The target is the 50S ribosomal protein L24e from Archaea, and the binder is a nanobody; residues are numbered sequentially along each chain as shown.

Target sequence: MPKCTFCGNELTKGTGKMFVHTSGKIDFFCSSKCEKNMLELKRKPLNVRWTQEYRREHKKGINIEAKAESGTEQKAQPKSSGGKK

Starting nanobody, the first reference: QVQLVESGGGSVQAGGSLRLSCAASGNLSSWAIMGWFRQGPGKEREGVASIIIFFGNPYYTDSVKGRFTISQDNAKNTIYLQMNSLKPEDTAMYFCAGSYDNDAYVNRPESYAYWGRGTQVTVSS

Computed backbone of the complex, before any changes:
């Protein structure tokens, strides 16, 4: 099972992409985000907080660092009692 | 324990066709990359065609583009090399190779950890 060259996560069958350099080197990407970070932005995995390589190196008991809230929760319940104080 | 077994080699006249098969032990989906290399008399082993198993993407050396086609059949755990329009310069021992490691180069023998014994292809003019 190949792993993403940038973030280190395993690829899921049917997803991801690959790039072969002119030298023949193969890069595997789990997403376009990882592809762009490595190929366009020229970032190193060690310098990017959300990669496995960074997390392994920066392991100090920190467990939550960029927890984005899935805050789009369109759950409206009709209220039958709104006139009371 | 890991085995790659080539078949389909032989002799053919220029312009002819051959199909090589490489049966892999275990599930083909476990391999990261597989390919065909060849070695002519007095030459280095060179990459001919490779396939990235997870994605199915083929890669070819320039001298075989348009004439050779690599493919995979996951159900049979086999890769193939269809060789058309064969030329005398295609004469070589052809080797099947593979690696489970995706930290690799498609065209470098050093990237492939497992090799078959080879099958001879001879193209007479």
């Amino acid at each position: 099972m190949p792993k993403c060259t940038f973030c280190g996560n395993e690829l899921t069958k049917g997803t991801g992409k690959m790039f072969v350099h002119t030298s023949g080197k193969i890069d595997f990407f789990c997403s376009s985000k990882c592809e762009k970070n490595m190929l366009e932005l020229k970032r190193k995995p060690l310098n990017v907080r959300w990669t496995q390589e960074y997390r392994r190196e920066h392991k100090k008991g920190i467990n939550i660092e960029a927890k984005a809230e899935s805050g789009t929760e369109q759950k409206a319940q009709p209220k039958s009692s709104g006139g009371k104080k | 324990q890991v085995q790659l077994v080539e078949s389909g080699g032989g002799s053919v006249q220029a312009g002819g066709s051959l199909r090589l098969s490489c049966a892999a032990s275990g599930n083909l989906s476990s391999w990261a990359i597989m390919g065909w290399f060849r070695q002519g008399p007095g030459k280095e082993r060179e990459g001919v065609a490779s396939i990235i198993i997870f994605f199915g993407n083929p890669y070819y050396t320039d001298s075989v583009k348009g004439r050779f086609t690599i493919s995979q059949d996951n159900a049979k755990n086999t890769i193939y090399l269809q060789m058309n329009s064969l030329k005398p310069e295609d004469t070589a021992m052809y080797f099947c190779a593979g690696s489970y490691d995706n930290d690799a180069y498609v065209n470098r023998p050093e990237s492939y950890a497992y090799w078959g014994r080879g099958t001879q292809v001879t193209v007479s003019s």

The structures here are computer models, and each verdict on binding comes from a model's scoring of the interface, not from a laboratory measurement.

The first candidate carries two mutations, F54H in CDR2 and D103S in CDR3. It scores far below the reference in the prediction, so the reference stays. In the reference, the binder's F54 lies against the target's M1, P2, L11, T12 and K13, while its D103 forms a salt bridge with the target's K25. The model does not place either new side chain reliably. Histidine is more polar than phenylalanine, and serine has no charge to offer K25, so either change could contribute; the pair alone cannot say which matters.

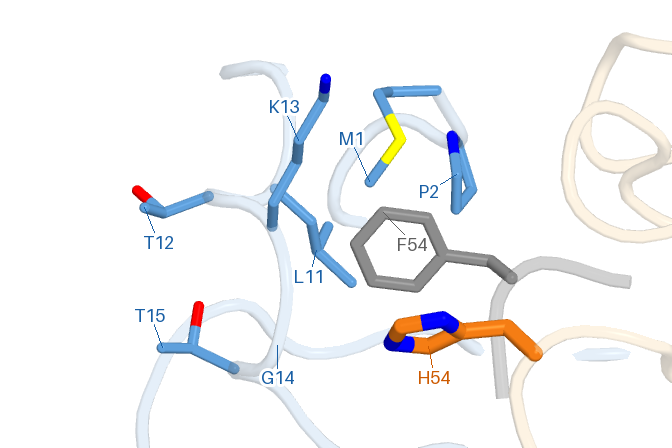
Close-up of F54H, with the old side chain in gray, the new one in orange and the target's residues, mainly M1, P2, L11, T12 and K13, in blue. The close-ups each come from a single predicted structure, whose polar contacts are dashed; a bond that most other predictions lack is treated as absent in the text.

Next comes F55I, also in CDR2. This candidate is predicted to destabilize the complex severely, and it is dropped. F55 of the binder covers a broad stretch of the target: L11, G16, K17, M18 and F28. Isoleucine is still hydrophobic but smaller, and it has no aromatic ring. A likely reason for the loss is that it cannot cover the same surface, though its modelled position is too uncertain to show this directly.

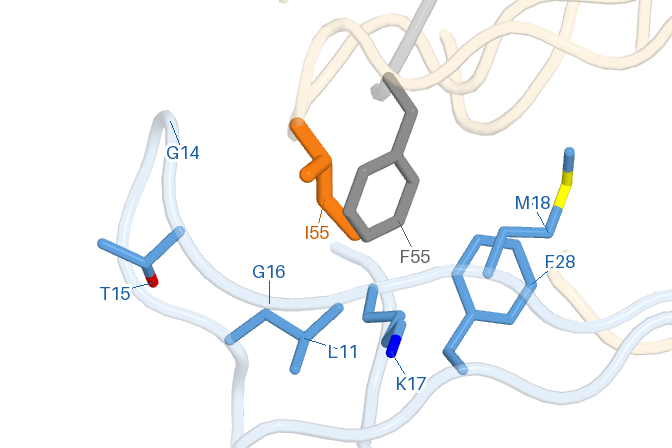
Close-up of F55I beside the target's L11, G16, K17, M18 and F28.

Another candidate pairs Y59R in CDR2 with D103E in CDR3. It ranks worse than the reference in the prediction, and neither mutation is kept. The binder's Y59 rests on the target's M18 and V20, and D103 pairs with K25. Glutamate keeps the negative charge of aspartate on a longer side chain, whereas arginine brings a positive charge to a largely nonpolar spot, which may be unfavorable. The new contacts cannot be read with confidence, and the two effects are not separated.

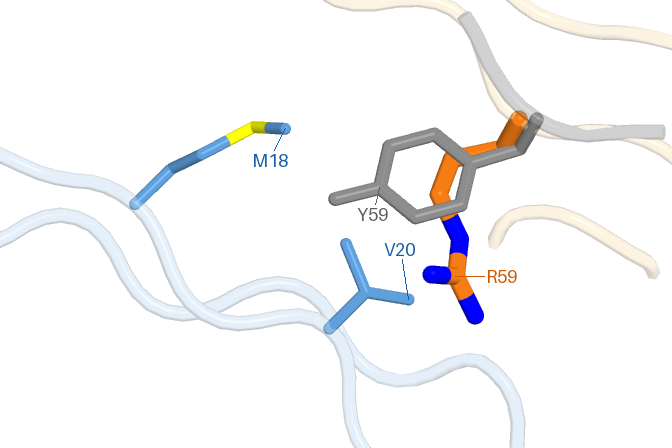
Close-up of Y59R near the target's M18 and V20.

A104L changes a small CDR3 residue into a large one. The candidate comes out behind in the prediction, and the reference is unchanged. A104 matters in the model through its backbone, which hydrogen-bonds to the backbone of the target's I26. Leucine has a backbone too, so the bond is not ruled out, but its added bulk may disturb the close approach. With no dependable model of the new contacts, that remains a guess.

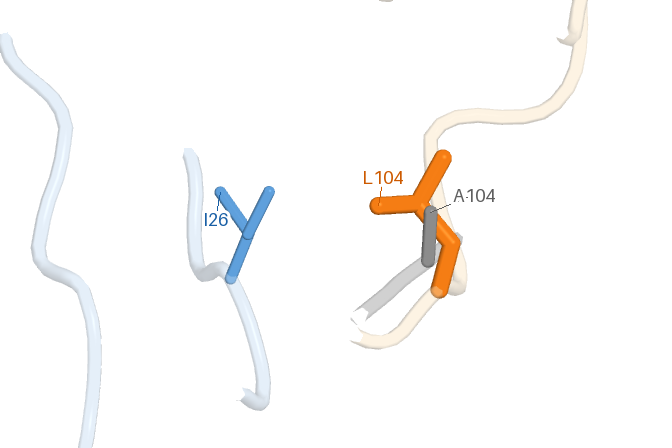
Close-up of A104L next to the target's I26.

V106L, two positions further along CDR3, exchanges one aliphatic side chain for a slightly larger one. The candidate scores level with the reference in the prediction and is not carried forward. V106 sits on the target's G24 and I26, and its backbone hydrogen-bonds to that of G24. L106 keeps the backbone bond and the contact with I26, but trades side-chain packing on G24 for packing on V20. One nonpolar contact replacing another fits the lack of change.

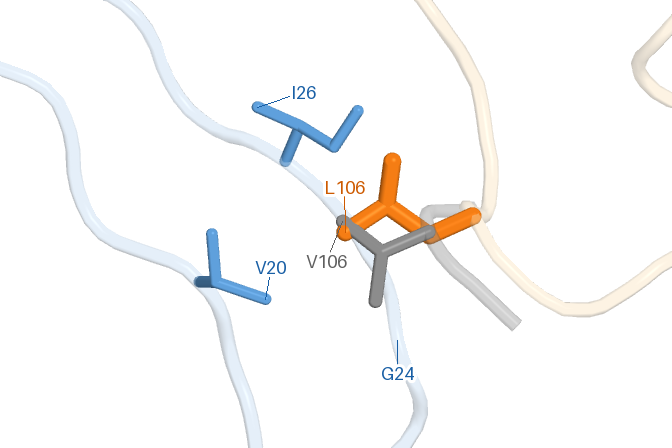
Close-up of V106L among the target's V20, G24 and I26.

The following candidate combines G56R in CDR2 with V106Y in CDR3. It is predicted to stabilize the complex relative to the reference, and both mutations are carried forward. Y106 keeps the packing on the target's G24 and I26 and the backbone bond to G24, and adds contact with V20. The binder's N107 also gains a side-chain hydrogen bond to the backbone of the target's S23. Position 56 has no steady target contact before or after. The larger aromatic side chain at 106 is a plausible source of the gain, but the pair is never split, so R56 may contribute as well.

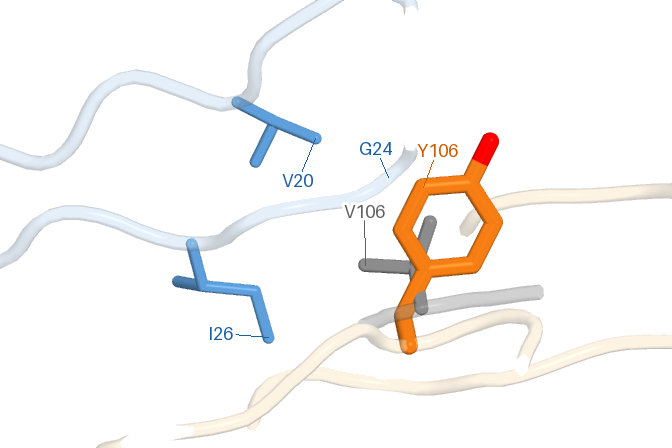
Close-up of V106Y with the target's V20, G24 and I26.

With that new reference, Y59G strips the side chain from position 59. The candidate ranks far lower in the prediction and is discarded. Y59 had been covering the target's M18 and V20, and glycine has no side chain with which to do so. The loss of that cover is the simplest explanation, although the model does not settle how the altered interface would look.

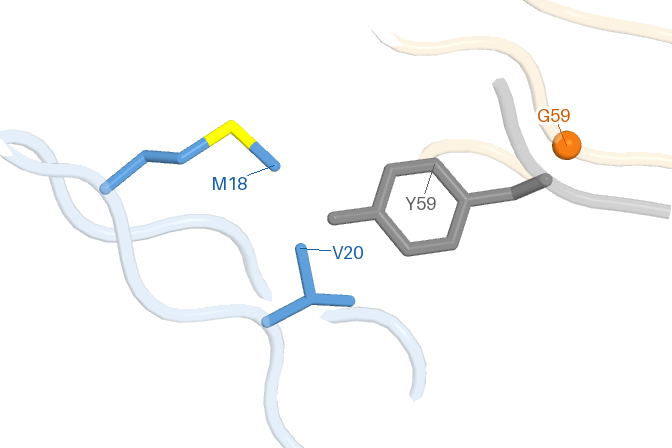
Close-up of Y59G near the target's M18 and V20.

Two CDR1 mutations are then tried together, S30D and I33V. The prediction shows no real difference from the reference, which stays in place. D30 makes only marginal contact with the target's M1, while V33 settles on I26, which I33 had merely grazed. Elsewhere, the binder's N102 gains contact with K3 but loses F28, and D103 loses its salt bridge with K25. Small gains and losses may simply offset each other.

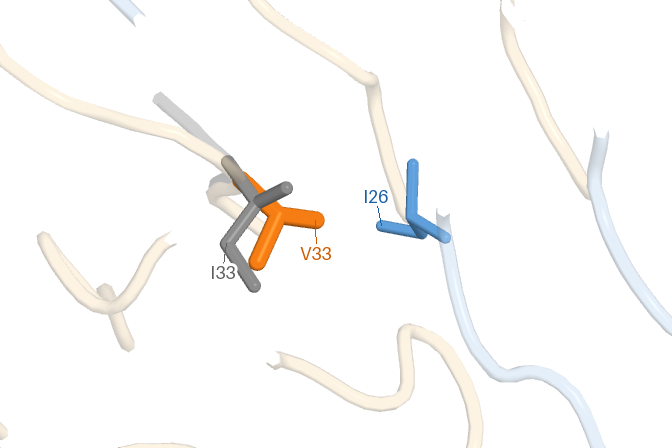
Close-up of I33V beside the target's I26.

N102T and Y105L, both in CDR3, make up the next candidate. It scores far below the reference in the prediction, and neither is kept. The binder's N102 touches the target's P2 and F28, and its side chain hydrogen-bonds to the backbone of K3. Y105 lies along S23, G24 and K25. Threonine is shorter than asparagine, and leucine lacks tyrosine's aromatic ring and hydroxyl, so either could weaken the fit. The new arrangement is not modelled confidently, and the blame cannot be divided.

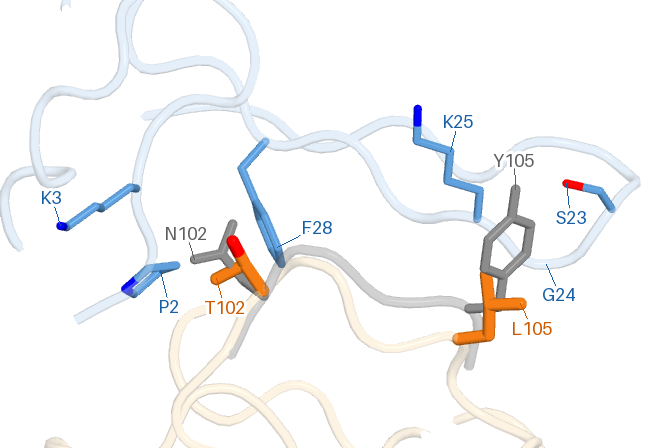
Close-up of N102T and Y105L with the target's P2, K3, S23, G24, K25 and F28.

Y106K revisits the position that now holds tyrosine. The candidate is predicted to destabilize the complex by a wide margin, so Y106 stays. In the reference, this side chain packs on the target's V20, G24 and I26. Lysine has a flexible, positively charged side chain, a poor match for the aliphatic V20 and I26. That is the likeliest reason, since no trustworthy picture of K106 emerges.

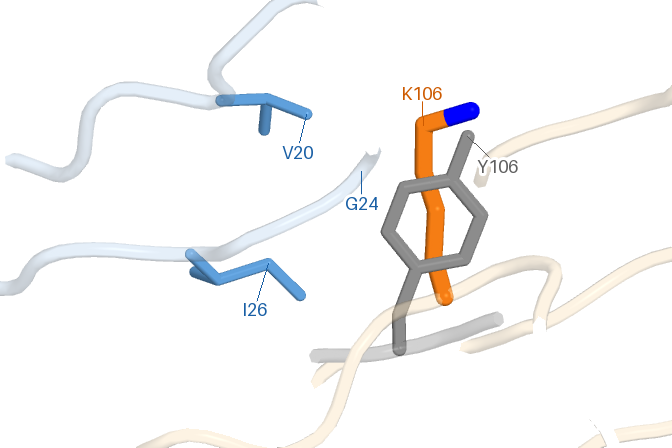
Close-up of Y106K against the target's V20, G24 and I26.

Position 106 changes again in a candidate that joins D103P to Y106W. It comes out behind the reference in the prediction, and both mutations are left out. P103 gives up the salt bridge with the target's K25 but gains packing on I26 and F28. W106 keeps its backbone bond to G24 and its packing there, yet loses V20 and I26; the binder's I52 also loses I26. The lost nonpolar contacts may outweigh the new ones, but which mutation causes this is unresolved.

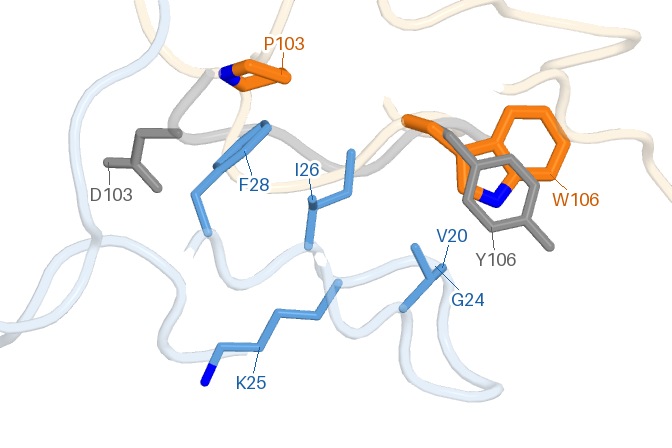
Close-up of Y106W and D103P around the target's V20, G24, K25, I26 and F28.

F55M puts a long, flexible hydrophobic side chain where the phenylalanine was. This candidate also ranks far worse than the reference in the prediction, and F55 remains. Methionine is nonpolar, so hydrophobicity alone does not seem to be enough against the target's L11, G16, K17, M18 and F28. As with isoleucine, what is missing is the flat aromatic ring, though the model leaves the position of M55 uncertain.

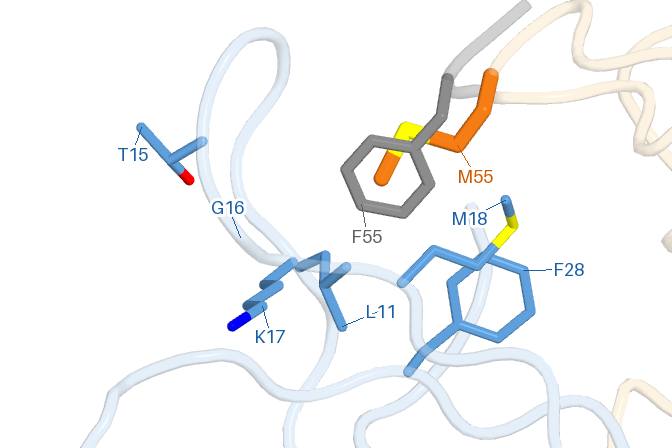
Close-up of F55M near the target's L11, G16, K17, M18 and F28.

N102L tests position 102 on its own. The candidate falls far behind the reference in the prediction, and N102 is retained. Leucine is similar in size to asparagine but has no polar group at its tip, so it cannot make the side-chain hydrogen bond to the backbone of the target's K3. Losing that bond is a reasonable explanation, even though the contacts of L102 themselves are not clear.

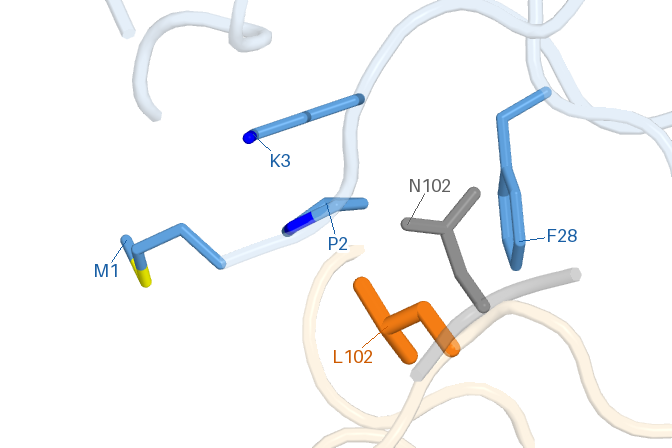
Close-up of N102L with the target's P2, K3 and F28.

At position 59, Y59Q introduces a side chain that is polar but uncharged. The candidate ranks better than the reference in the prediction, and Q59 is carried forward. Y59 touches both M18 and V20 of the target, whereas Q59 keeps only V20. The improvement therefore comes with less contact, and the contacts do not explain it.

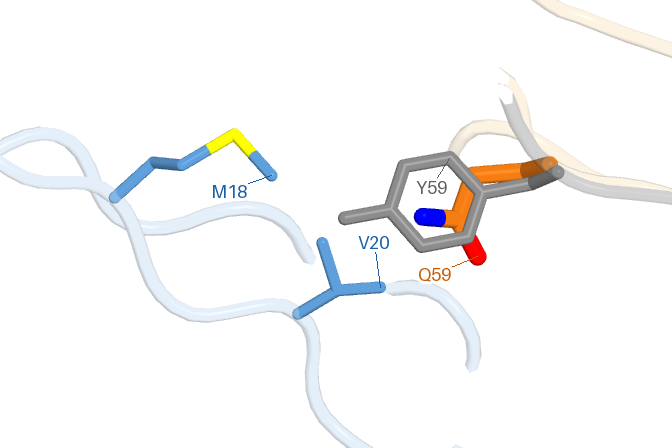
Close-up of Y59Q beside the target's M18 and V20.

A32I enlarges a CDR1 residue that has no steady contact with the target. The candidate scores above the reference in the prediction and becomes the new one. I32 now packs on the target's P2 and F28, and the binder's N102 gains contact with K3, while Y106 gives up I26. Filling space beside two nonpolar residues with a larger hydrophobic side chain probably accounts for the gain.

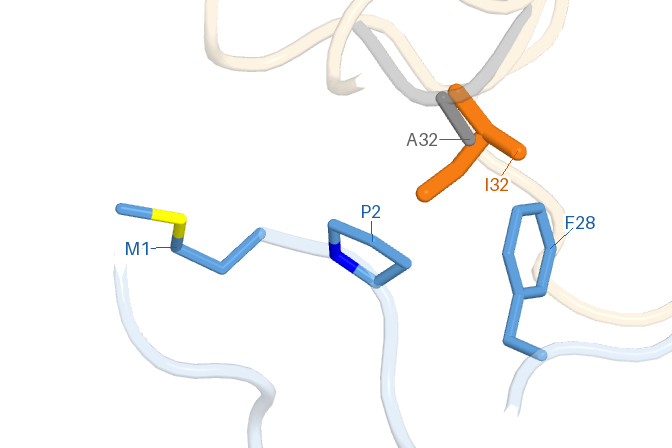
Close-up of A32I packing near the target's P2 and F28.

D103S returns, this time alone. The candidate is predicted to bind about as well as the reference, which is kept. By now the reference's D103 only grazes the target's K25, and S103 has no steady contact, so little is given up. This makes F54H the likelier culprit in the first candidate, with the caution that the surrounding design has changed since then.

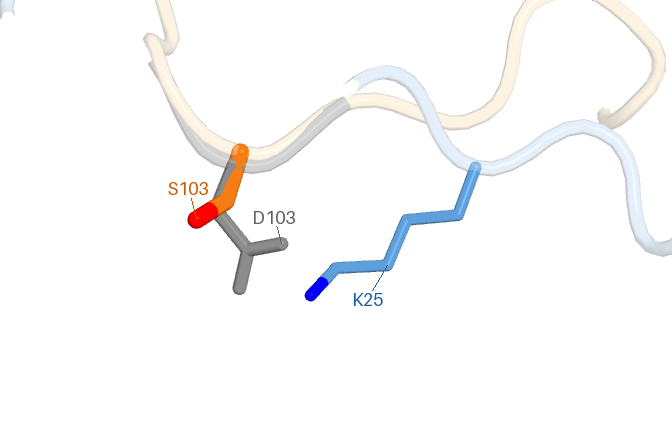
Close-up of D103S near the target's K25.

F55D places a negative charge at position 55. The candidate comes out far behind in the prediction, and the reference stands. D55 has only slight contact with the target's M18, and the binder's N102 loses F28. Even with the target's K17 close by, a small charged side chain appears to be a poor substitute for a large aromatic one on this mostly nonpolar surface.

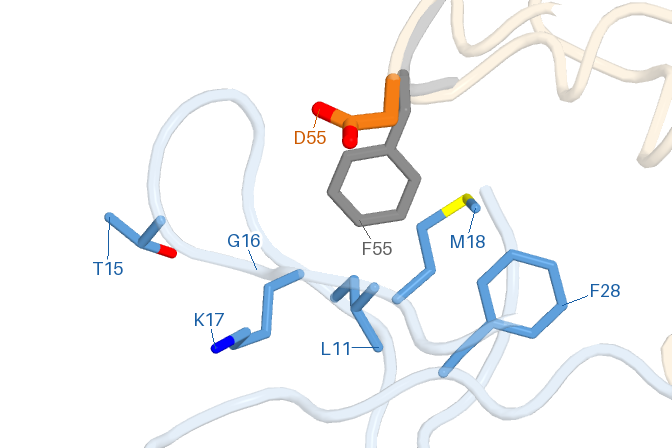
Close-up of F55D with the target's L11, G16, K17, M18 and F28.

The best design overall is therefore the candidate that added A32I, which also carries G56R, V106Y and Y59Q. It is predicted to rank far better than the starting nanobody.

Final nanobody: QVQLVESGGGSVQAGGSLRLSCAASGNLSSWIIMGWFRQGPGKEREGVASIIIFFRNPQYTDSVKGRFTISQDNAKNTIYLQMNSLKPEDTAMYFCAGSYDNDAYYNRPESYAYWGRGTQVTVSS

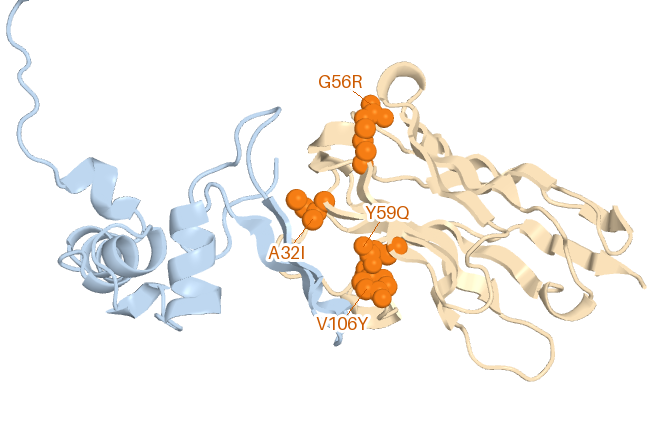
The whole final complex, with the target in pale blue, the binder in pale orange and the side chains that differ from the start as orange spheres.

Taken together, the predictions favor a binder that covers the target's nonpolar patch, M18, V20, I26 and F28 with nearby P2 and L11, while hydrogen-bonding to exposed backbone at K3, S23, G24 and I26. Position 55 wants phenylalanine: isoleucine, methionine and aspartate all cost a great deal. Position 54 probably wants an aromatic, nonpolar side chain too, though histidine was tried only alongside D103S. Position 102 favors asparagine, which can both touch the surface and hydrogen-bond to K3.

Position 106 accepts valine or leucine about equally and does well with tyrosine, although tyrosine arrived together with G56R. Lysine is strongly disfavored there, and tryptophan is in doubt because it came with D103P. Position 59 favors glutamine over tyrosine; it should not be emptied to glycine, and arginine looks unpromising, with D103E as a confounder. Position 32 rewards a larger hydrophobic residue, while position 104 is better left small. The charge at 103 seems dispensable, at least in the later design. The main things to avoid are removing side chains that cover the patch, placing charge against it, and assuming that any hydrophobic residue can replace a well-placed aromatic one.